The starting design is a nanobody that lies against an actinomycete L-rhamnose mutarotase and engages it chiefly through CDR3. All structures and binding outcomes here are computed, not measured.

Target sequence: MPRYCFSLQVRPDRMDEYVERHRAVWPEMLAALEETGWRNYSLFLREDGLLIGYVESDDLVAAQAAMAATEVNARWQADMAPYFTQLEGAPDEGNVPLREVFNLDDQITQLTSARSGVPDSLEGNL

Starting nanobody: QVQLVESGGGLVQPGGSLRLSCAASGFTFRNYAMTWVRQAPGKGPEWIAVIYIGGSTIRTDSTKGRFTISRDNAKNTLYLQMTSLKPEDTALYYCAKLDYYPAGFEYRGPGTQVTVSS

Predicted structure:
């Protein structure tokens, strides 16, 4: 399953509220995320408001589009608006995708496949 | 500040065509996937189409043959070409910068009204 990582700036003056809102995300929102294919999803917050997100999805853009069309997400976005909509100063692009430069399991799997040799069949390996 | 502003809506007869535009500013437009969503009176939102960073697209099955999403990265503009319009296409149409739900905030425009009527 493809891996994605992103960064985001949370308003430092609203960090405690942001954390509290994510402590128990609405059950209907959790169900929508699960149904639209978001997996192994974690958010990590640094003390200056830098947030790092990690998520897995078979098609992230399709999952994002499906969420954008749900009623629960529309309600969630209204709840989240105060934490972002009055950002002043330099322009903020919101979520910034990050490039993956290393994955241990991929490199181990590639190494193990090279050691074990030939695949069982051409069809199963193409 | 991320800003999205739609235009090109209006009243059109069944079978007609419209081209919607979404002017983007406040972010590096070419680095993000974008979407069109519509909302008809009394209905929930319905996504229409998505365009990936590289320019490939996906579309909802119900409008696949009639609506085409495209982008012009030099002009920071997203488009929706609508043809063979039907009364059931009557809705508020808005563009959105796709988000990592539930982490961030989905920036979207105020929308442009499309009304298909005789």
């Amino acid at each position: 399953m493809p891996r994605y990582c992103f960064s985001l700036q949370v308003r430092p003056d609203r960090m405690d509220e942001y954390v509290e809102r994510h402590r128990a995300v609405w059950p209907e929102m959790l169900a929508a995320l699960e149904e639209t294919g978001w997996r192994n999803y974690s958010l990590f917050l640094r003390e200056d408001g830098l947030l790092i997100g990690y998520v897995e999805s078979d098609d992230l853009v399709a999952a994002q589009a499906a969420m954008a069309a749900t009623e629960v997400n529309a309600r969630w976005q209204a709840d989240m608006a105060p934490y972002f909509t009055q950002l002043e100063g330099a322009p903020d692009e919101g979520n910034v995708p990050l490039r993956e430069v290393f994955n241990l399991d991929d490199q181990i799997t590639q190494l193990t496949s090279a050691r074990s040799g030939v695949p069982d069949s051409l069809e199963g390996n193409l | 500040q991320v800003q999205l502003v739609e235009s090109g809506g209006g009243l059109v007869q069944p079978g007609g065509s419209l081209r919607l535009s979404c002017a983007a500013s406040g972010f590096t437009f070419r680095n993000y996937a974008m979407t069109w969503v519509r909302q008809a009176p009394g209905k929930g939102p319905e996504w229409i189409a998505v365009i990936y960073i590289g320019g490939s697209t996906i579309r909802t099955d119900s409008t696949k043959g009639r609506f085409t999403i495209s982008r012009d990265n030099a002009k920071n503009t997203l488009y929706l070409q609508m043809t063979s319009l039907k009364p059931e296409d009557t809705a508020l149409y808005y563009c959105a910068k796709l988000d990592y739900y539930p982490a961030g905030f989905e920036y979207r425009g105020p929308g442009t009204q499309v009304t298909v009527s005789s």

Numbering is sequential along each chain, not by antibody convention. Binder residues Y100 to A103 sit among the target's aromatic side chains, hydrogen bonding through their backbone to target Y18, H22, Y41 and W76. CDR2 and the framework cover the target helix around V61 and A65, while CDR1 meets the target loop around E93. This design is the initial running best.

In round 1, the Y52->W + L98->N + Y100->W mutations severely compromise predicted affinity. Beforehand, binder Y52 hydrogen bonds to target D59, binder L98 rests against target Q64, and binder Y100 fits beside target F6, V55 and L60. The variant cannot be placed reliably, so crowding by tryptophan is only a possibility.

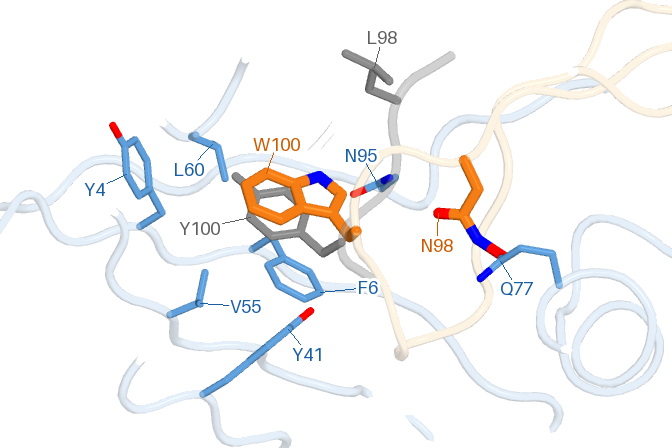
Y100->W and L98->N near target F6, Y41 and L60, with old side chains gray, new ones orange and target residues blue. Only one of the repeated predictions is pictured each time, with dashes for its possible hydrogen bonds; some don't hold up in repeat predictions, and the text doesn't count them.

In simulations for round 2, the L98->I + G104->R variant binds far less favorably than the running best. Binder G104 lies close to target L8, Q77 and F84, where arginine may lack room, although no dependable pose confirms this.

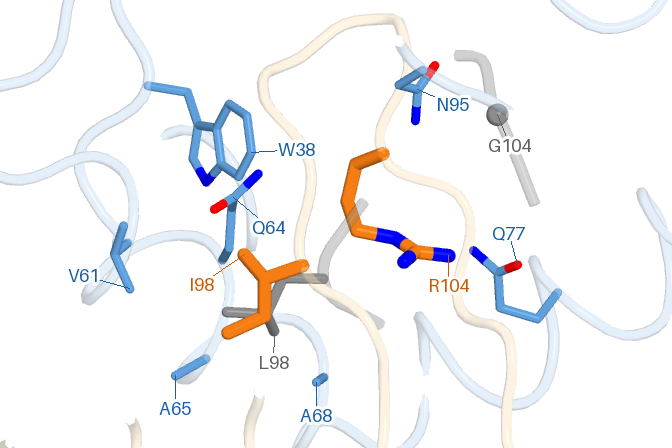
G104->R and L98->I, overlaid on the earlier pose, near target Q64, Q77 and N95.

On the round 3 prediction, L98->E + Y100->F would make binding much weaker. A charge replaces the leucine beside target Q64, and the ring near target F6 loses its hydroxyl. With the complex unresolved, either could be responsible.

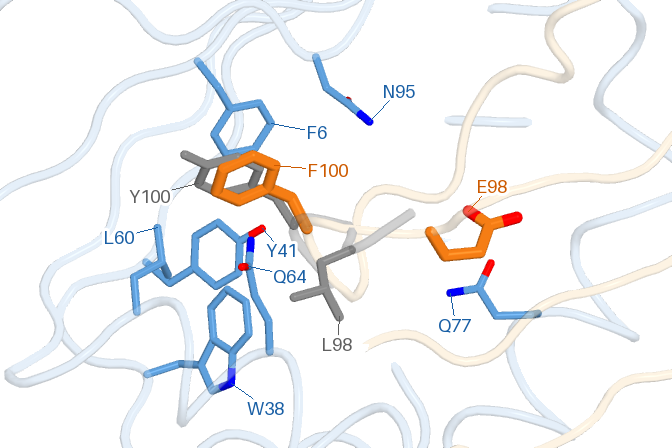
Y100->F and L98->E beside target F6, W38 and Q64.

After Y52->E + Y100->I in round 4, the binder is expected to lose affinity relative to the running best. Its placement is uncertain, but glutamate might repel target D59, the former partner of binder Y52.

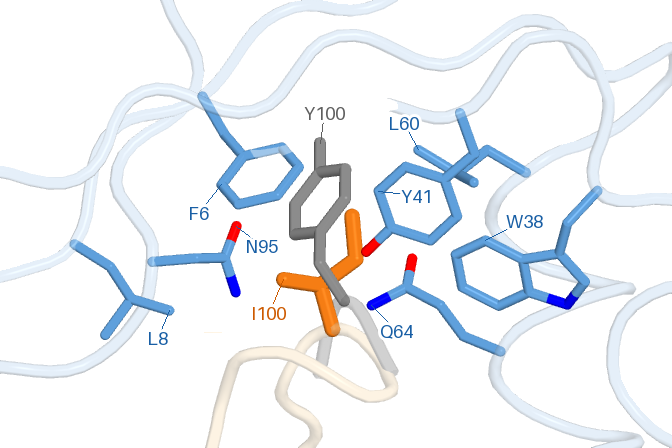
Y100->I among target F6, W38 and Y41.

The T28->N + P102->M mutations of round 5 sharply reduce modelled affinity. Binder T28 only grazes target E93, whereas binder P102 nestles against target L33, Y41 and W76, its backbone bonded to target H22 and W76. No reliable pose emerges; proline's compact ring may be what shapes this turn.

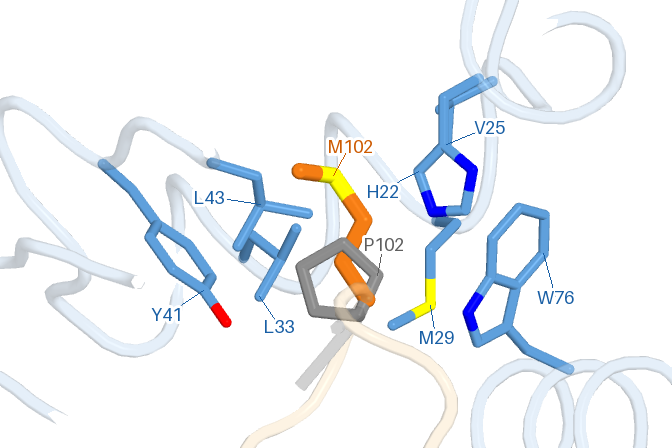
P102->M among target H22, L33, Y41 and W76.

Simulated in round 6, the G26->D + Y52->Q variant binds about as favorably as the running best. Binder D26 finds no lasting partner, and binder Q52 still touches target V61 but gives up the hydrogen bond to target D59, which therefore seems dispensable. Neither mutation is kept.

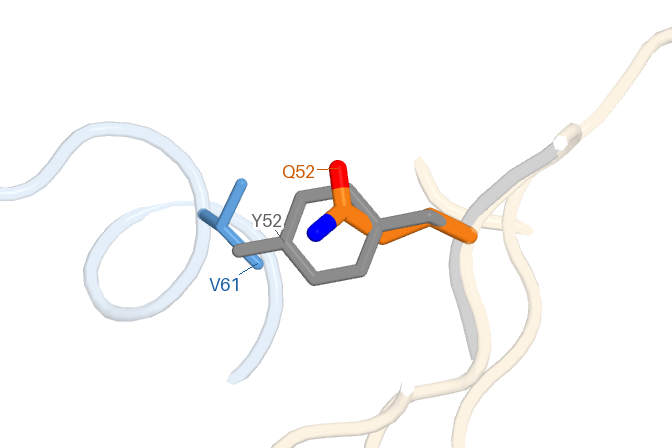
Y52->Q beside target V61, with the old binder overlaid on the new pose.

As predicted in round 7, F27->R + T28->Y would weaken binding. The pair removes the ring resting on target E93 and adds bulk next door. Arginine might seem suited to this acidic loop, but there is no trustworthy pose to explain the result.

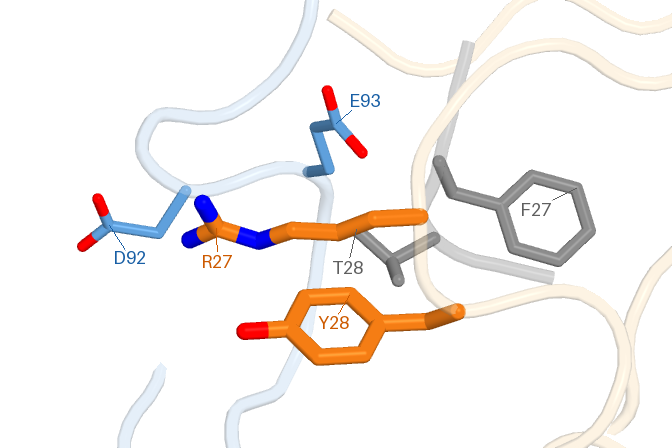
T28->Y and F27->R near target D92 and E93.

After I58->R + F105->R in round 8, the binder shows a predicted gain in affinity. Binder position 58 trades a nonpolar contact with target A62 for a salt bridge to target D59. Binder R105 stays against target F84 but leaves target A81 and T85, while binder Y100 gains target W38. The charge pair plausibly helps, though neither mutation is tested alone. Both pass into the running best.

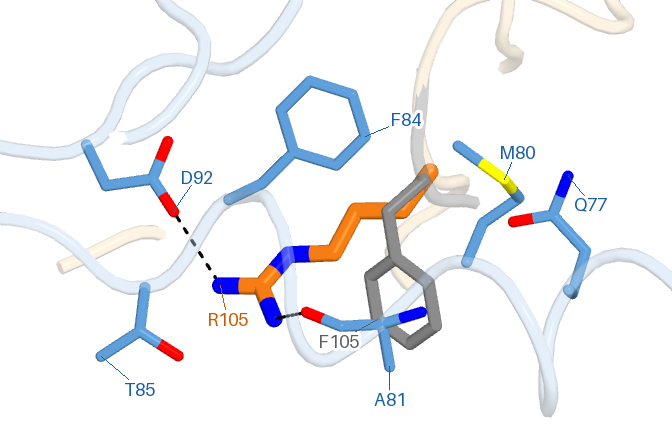
F105->R beside target A81, F84 and T85.

In round 9, the D99->E + Y100->N mutations boost computed affinity. Binder position 99 keeps its hydrogen bond to target N95 but loses its backbone bond to target Q64. Binder N100 relinquishes target V55 and L60, retains target F6, W38 and Y41, and adds hydrogen bonds to target Q64 and N95. A small amide may satisfy this pocket's polar groups better than a bulky or purely nonpolar side chain. The pair is carried forward.

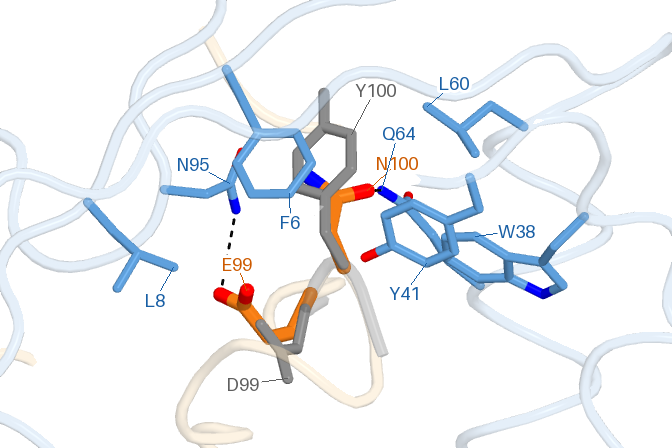
Y100->N and D99->E among target F6, W38, Q64 and N95.

In the round 10 simulations, the T28->A + L98->F + R105->K variant binds far less favorably than the running best. Binder position 28 remains unengaged, F98 extends to target A68, and the lysine preserves contact with target F84. Binder Y107 gains target E88, but binder P102 loses its backbone bond to target W76, suggesting that CDR3 is seated less well.

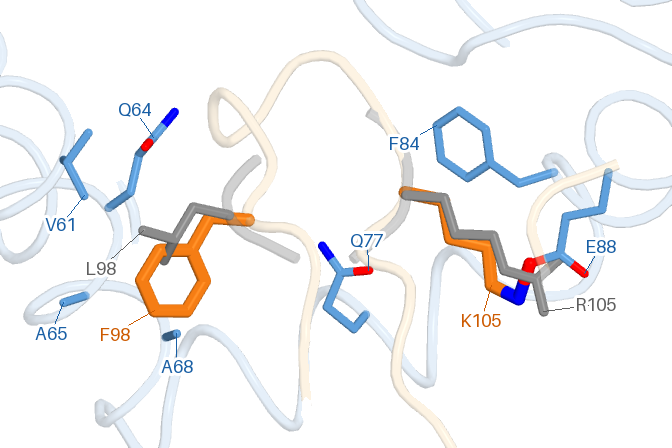
L98->F and R105->K near target Q64, A68 and F84.

On the prediction for round 11, V50->L + E106->Y would make binding much weaker. The leucine reaches beyond target V61 to A62 and A65. The tyrosine keeps glutamate's contacts with target Q77 but not its hydrogen bond to target N73, and binder Y101 parts from target A68. The missing bond, or extra bulk against the helix, could account for the loss.

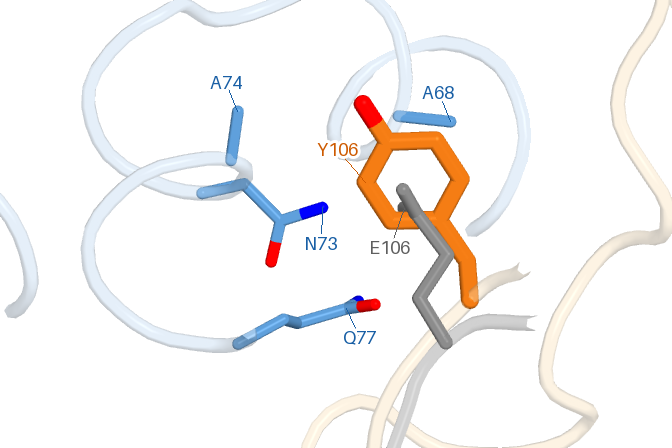
E106->Y beside target N73 and Q77.

After L98->I + G104->M + R105->S in round 12, a large loss in affinity is expected. The isoleucine touches target Q64 but no longer A65, and the serine adds hydrogen bonds to target E88. The methionine meets target L8, G94 and N95 but lacks glycine's backbone bond to target Q77. Binder Y32 switches partners, and binder P102 again loses its bond to target W76. New contacts apparently cannot compensate for a disturbed CDR3 backbone.

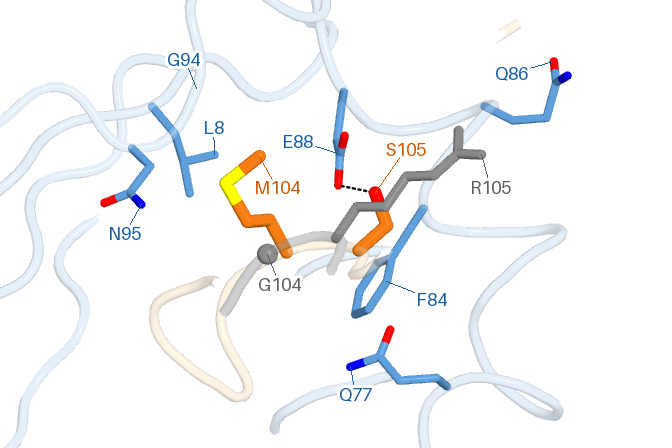
G104->M and R105->S near target L8, Q77, F84 and E88.

The F27->M + Y32->L + T35->H mutations of round 13 raise predicted affinity. All three new side chains merely brush the target, and hydrogen bonds disappear between binder Y32 and target N95 and between binder Y52 and target D59. Elsewhere, binder R58, L98 and Y107 gain contacts with target V61, A68 and D92, respectively. The mutated residues' own contacts do not explain the improvement, which may reflect a resettling of the binder. All three join the running best.

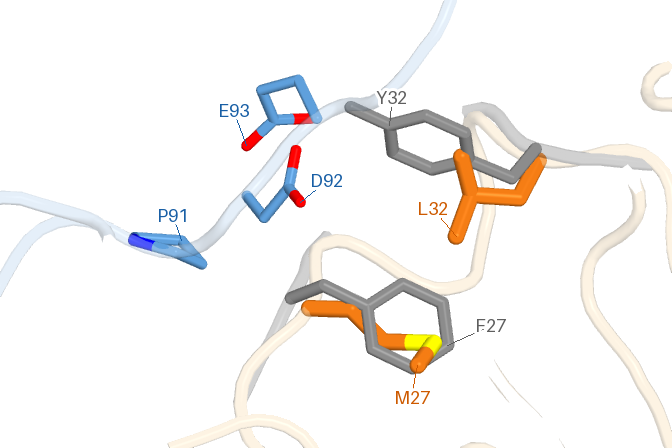
Y32->L and F27->M near target P91, D92 and E93, with the old binder overlaid on the new pose.

Modelled in round 14, the L98->K + G104->P variant binds far less favorably than the running best. Lysine brings charge to where leucine meets target Q64 and A68. Proline restricts the backbone and lacks an amide hydrogen, so it could disrupt glycine's bond to target Q77, though the pose is too uncertain to tell.

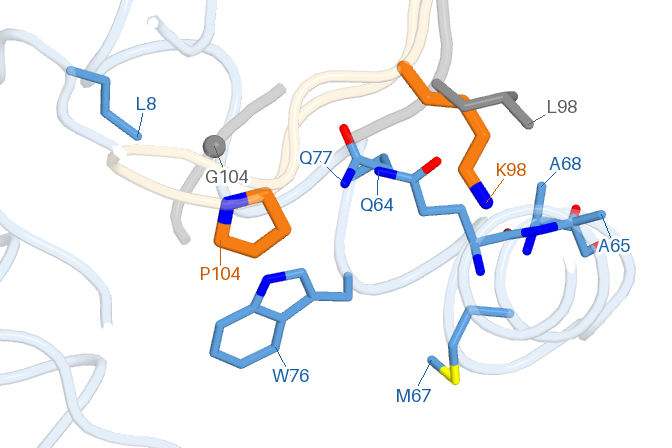
L98->K and G104->P, overlaid on the earlier pose, near target Q64, A68 and Q77.

According to the round 15 prediction, E99->S + Y101->R would greatly weaken binding. Binder E99 had bonded to target N95, while binder Y101 lay against target W38, Q64, M67, A68 and N73. The variant finds no convincing placement, perhaps because a flexible, charged chain replaces that ring poorly.

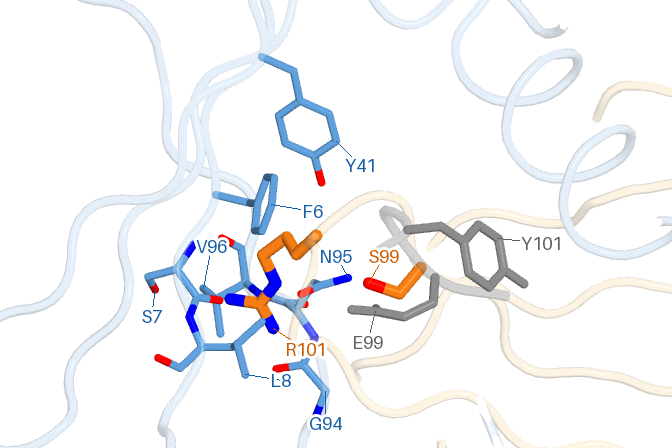
Y101->R and E99->S, overlaid on the earlier pose, near target F6, Y41 and N95.

After Y52->W + Y101->R in round 16, the binder shows a steep loss in computed affinity. Again no pose is dependable. Binder Y52 by now only skims target V61, so removal of the closely surrounded binder Y101 seems the likelier cause, although neither mutation is isolated.

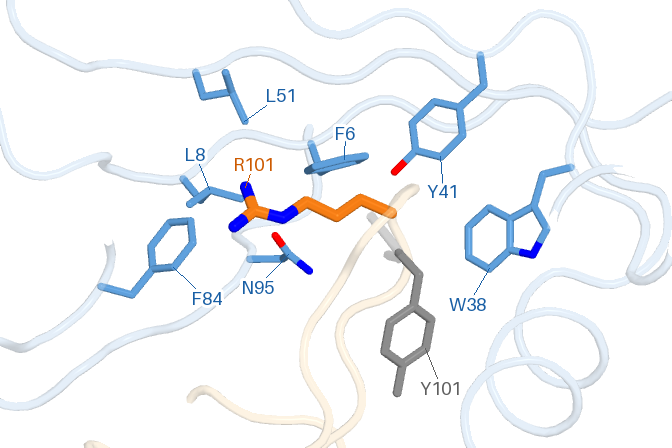
Y101->R, overlaid on the earlier pose, near target F6, W38 and Y41.

The best design overall is that of round 13, which carries F27->M + Y32->L + T35->H + I58->R + D99->E + Y100->N + F105->R and is predicted to bind far better than the start.

Its sequence: QVQLVESGGGLVQPGGSLRLSCAASGMTFRNLAMHWVRQAPGKGPEWIAVIYIGGSTRRTDSTKGRFTISRDNAKNTLYLQMTSLKPEDTALYYCAKLENYPAGREYRGPGTQVTVSS

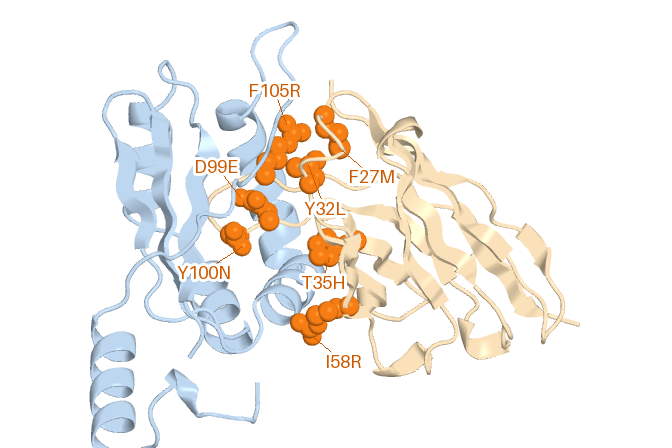
The whole final complex, with the target pale blue, the binder pale orange and side chains that differ from the start as orange spheres.

Against this target, the predictions favor a CDR3 whose backbone stays bonded to target Y18, H22, Y41, W76 and Q77. The preferred binder core has a small amide at 100, tyrosine at 101, proline at 102, alanine at 103 and glycine at 104, flanked by glutamates at 99 and 106 that reach target N95 and N73. Along the target helix, the models favor moderately sized nonpolar residues, binder V50 and L98, with arginine at binder position 58 facing target D59. Binder position 105 accepts arginine against target F84, position 52 tolerates glutamine, and CDR1 can do without its aromatics at 27 and 32.

The predictions disfavor variants that replace binder L98, Y101, P102, G104 or E106, or that put tryptophan, phenylalanine or isoleucine at 100. Because the mutations always come in groups, each of these preferences is an inference, but together they favor preserving the seating of CDR3 over adding side-chain contacts.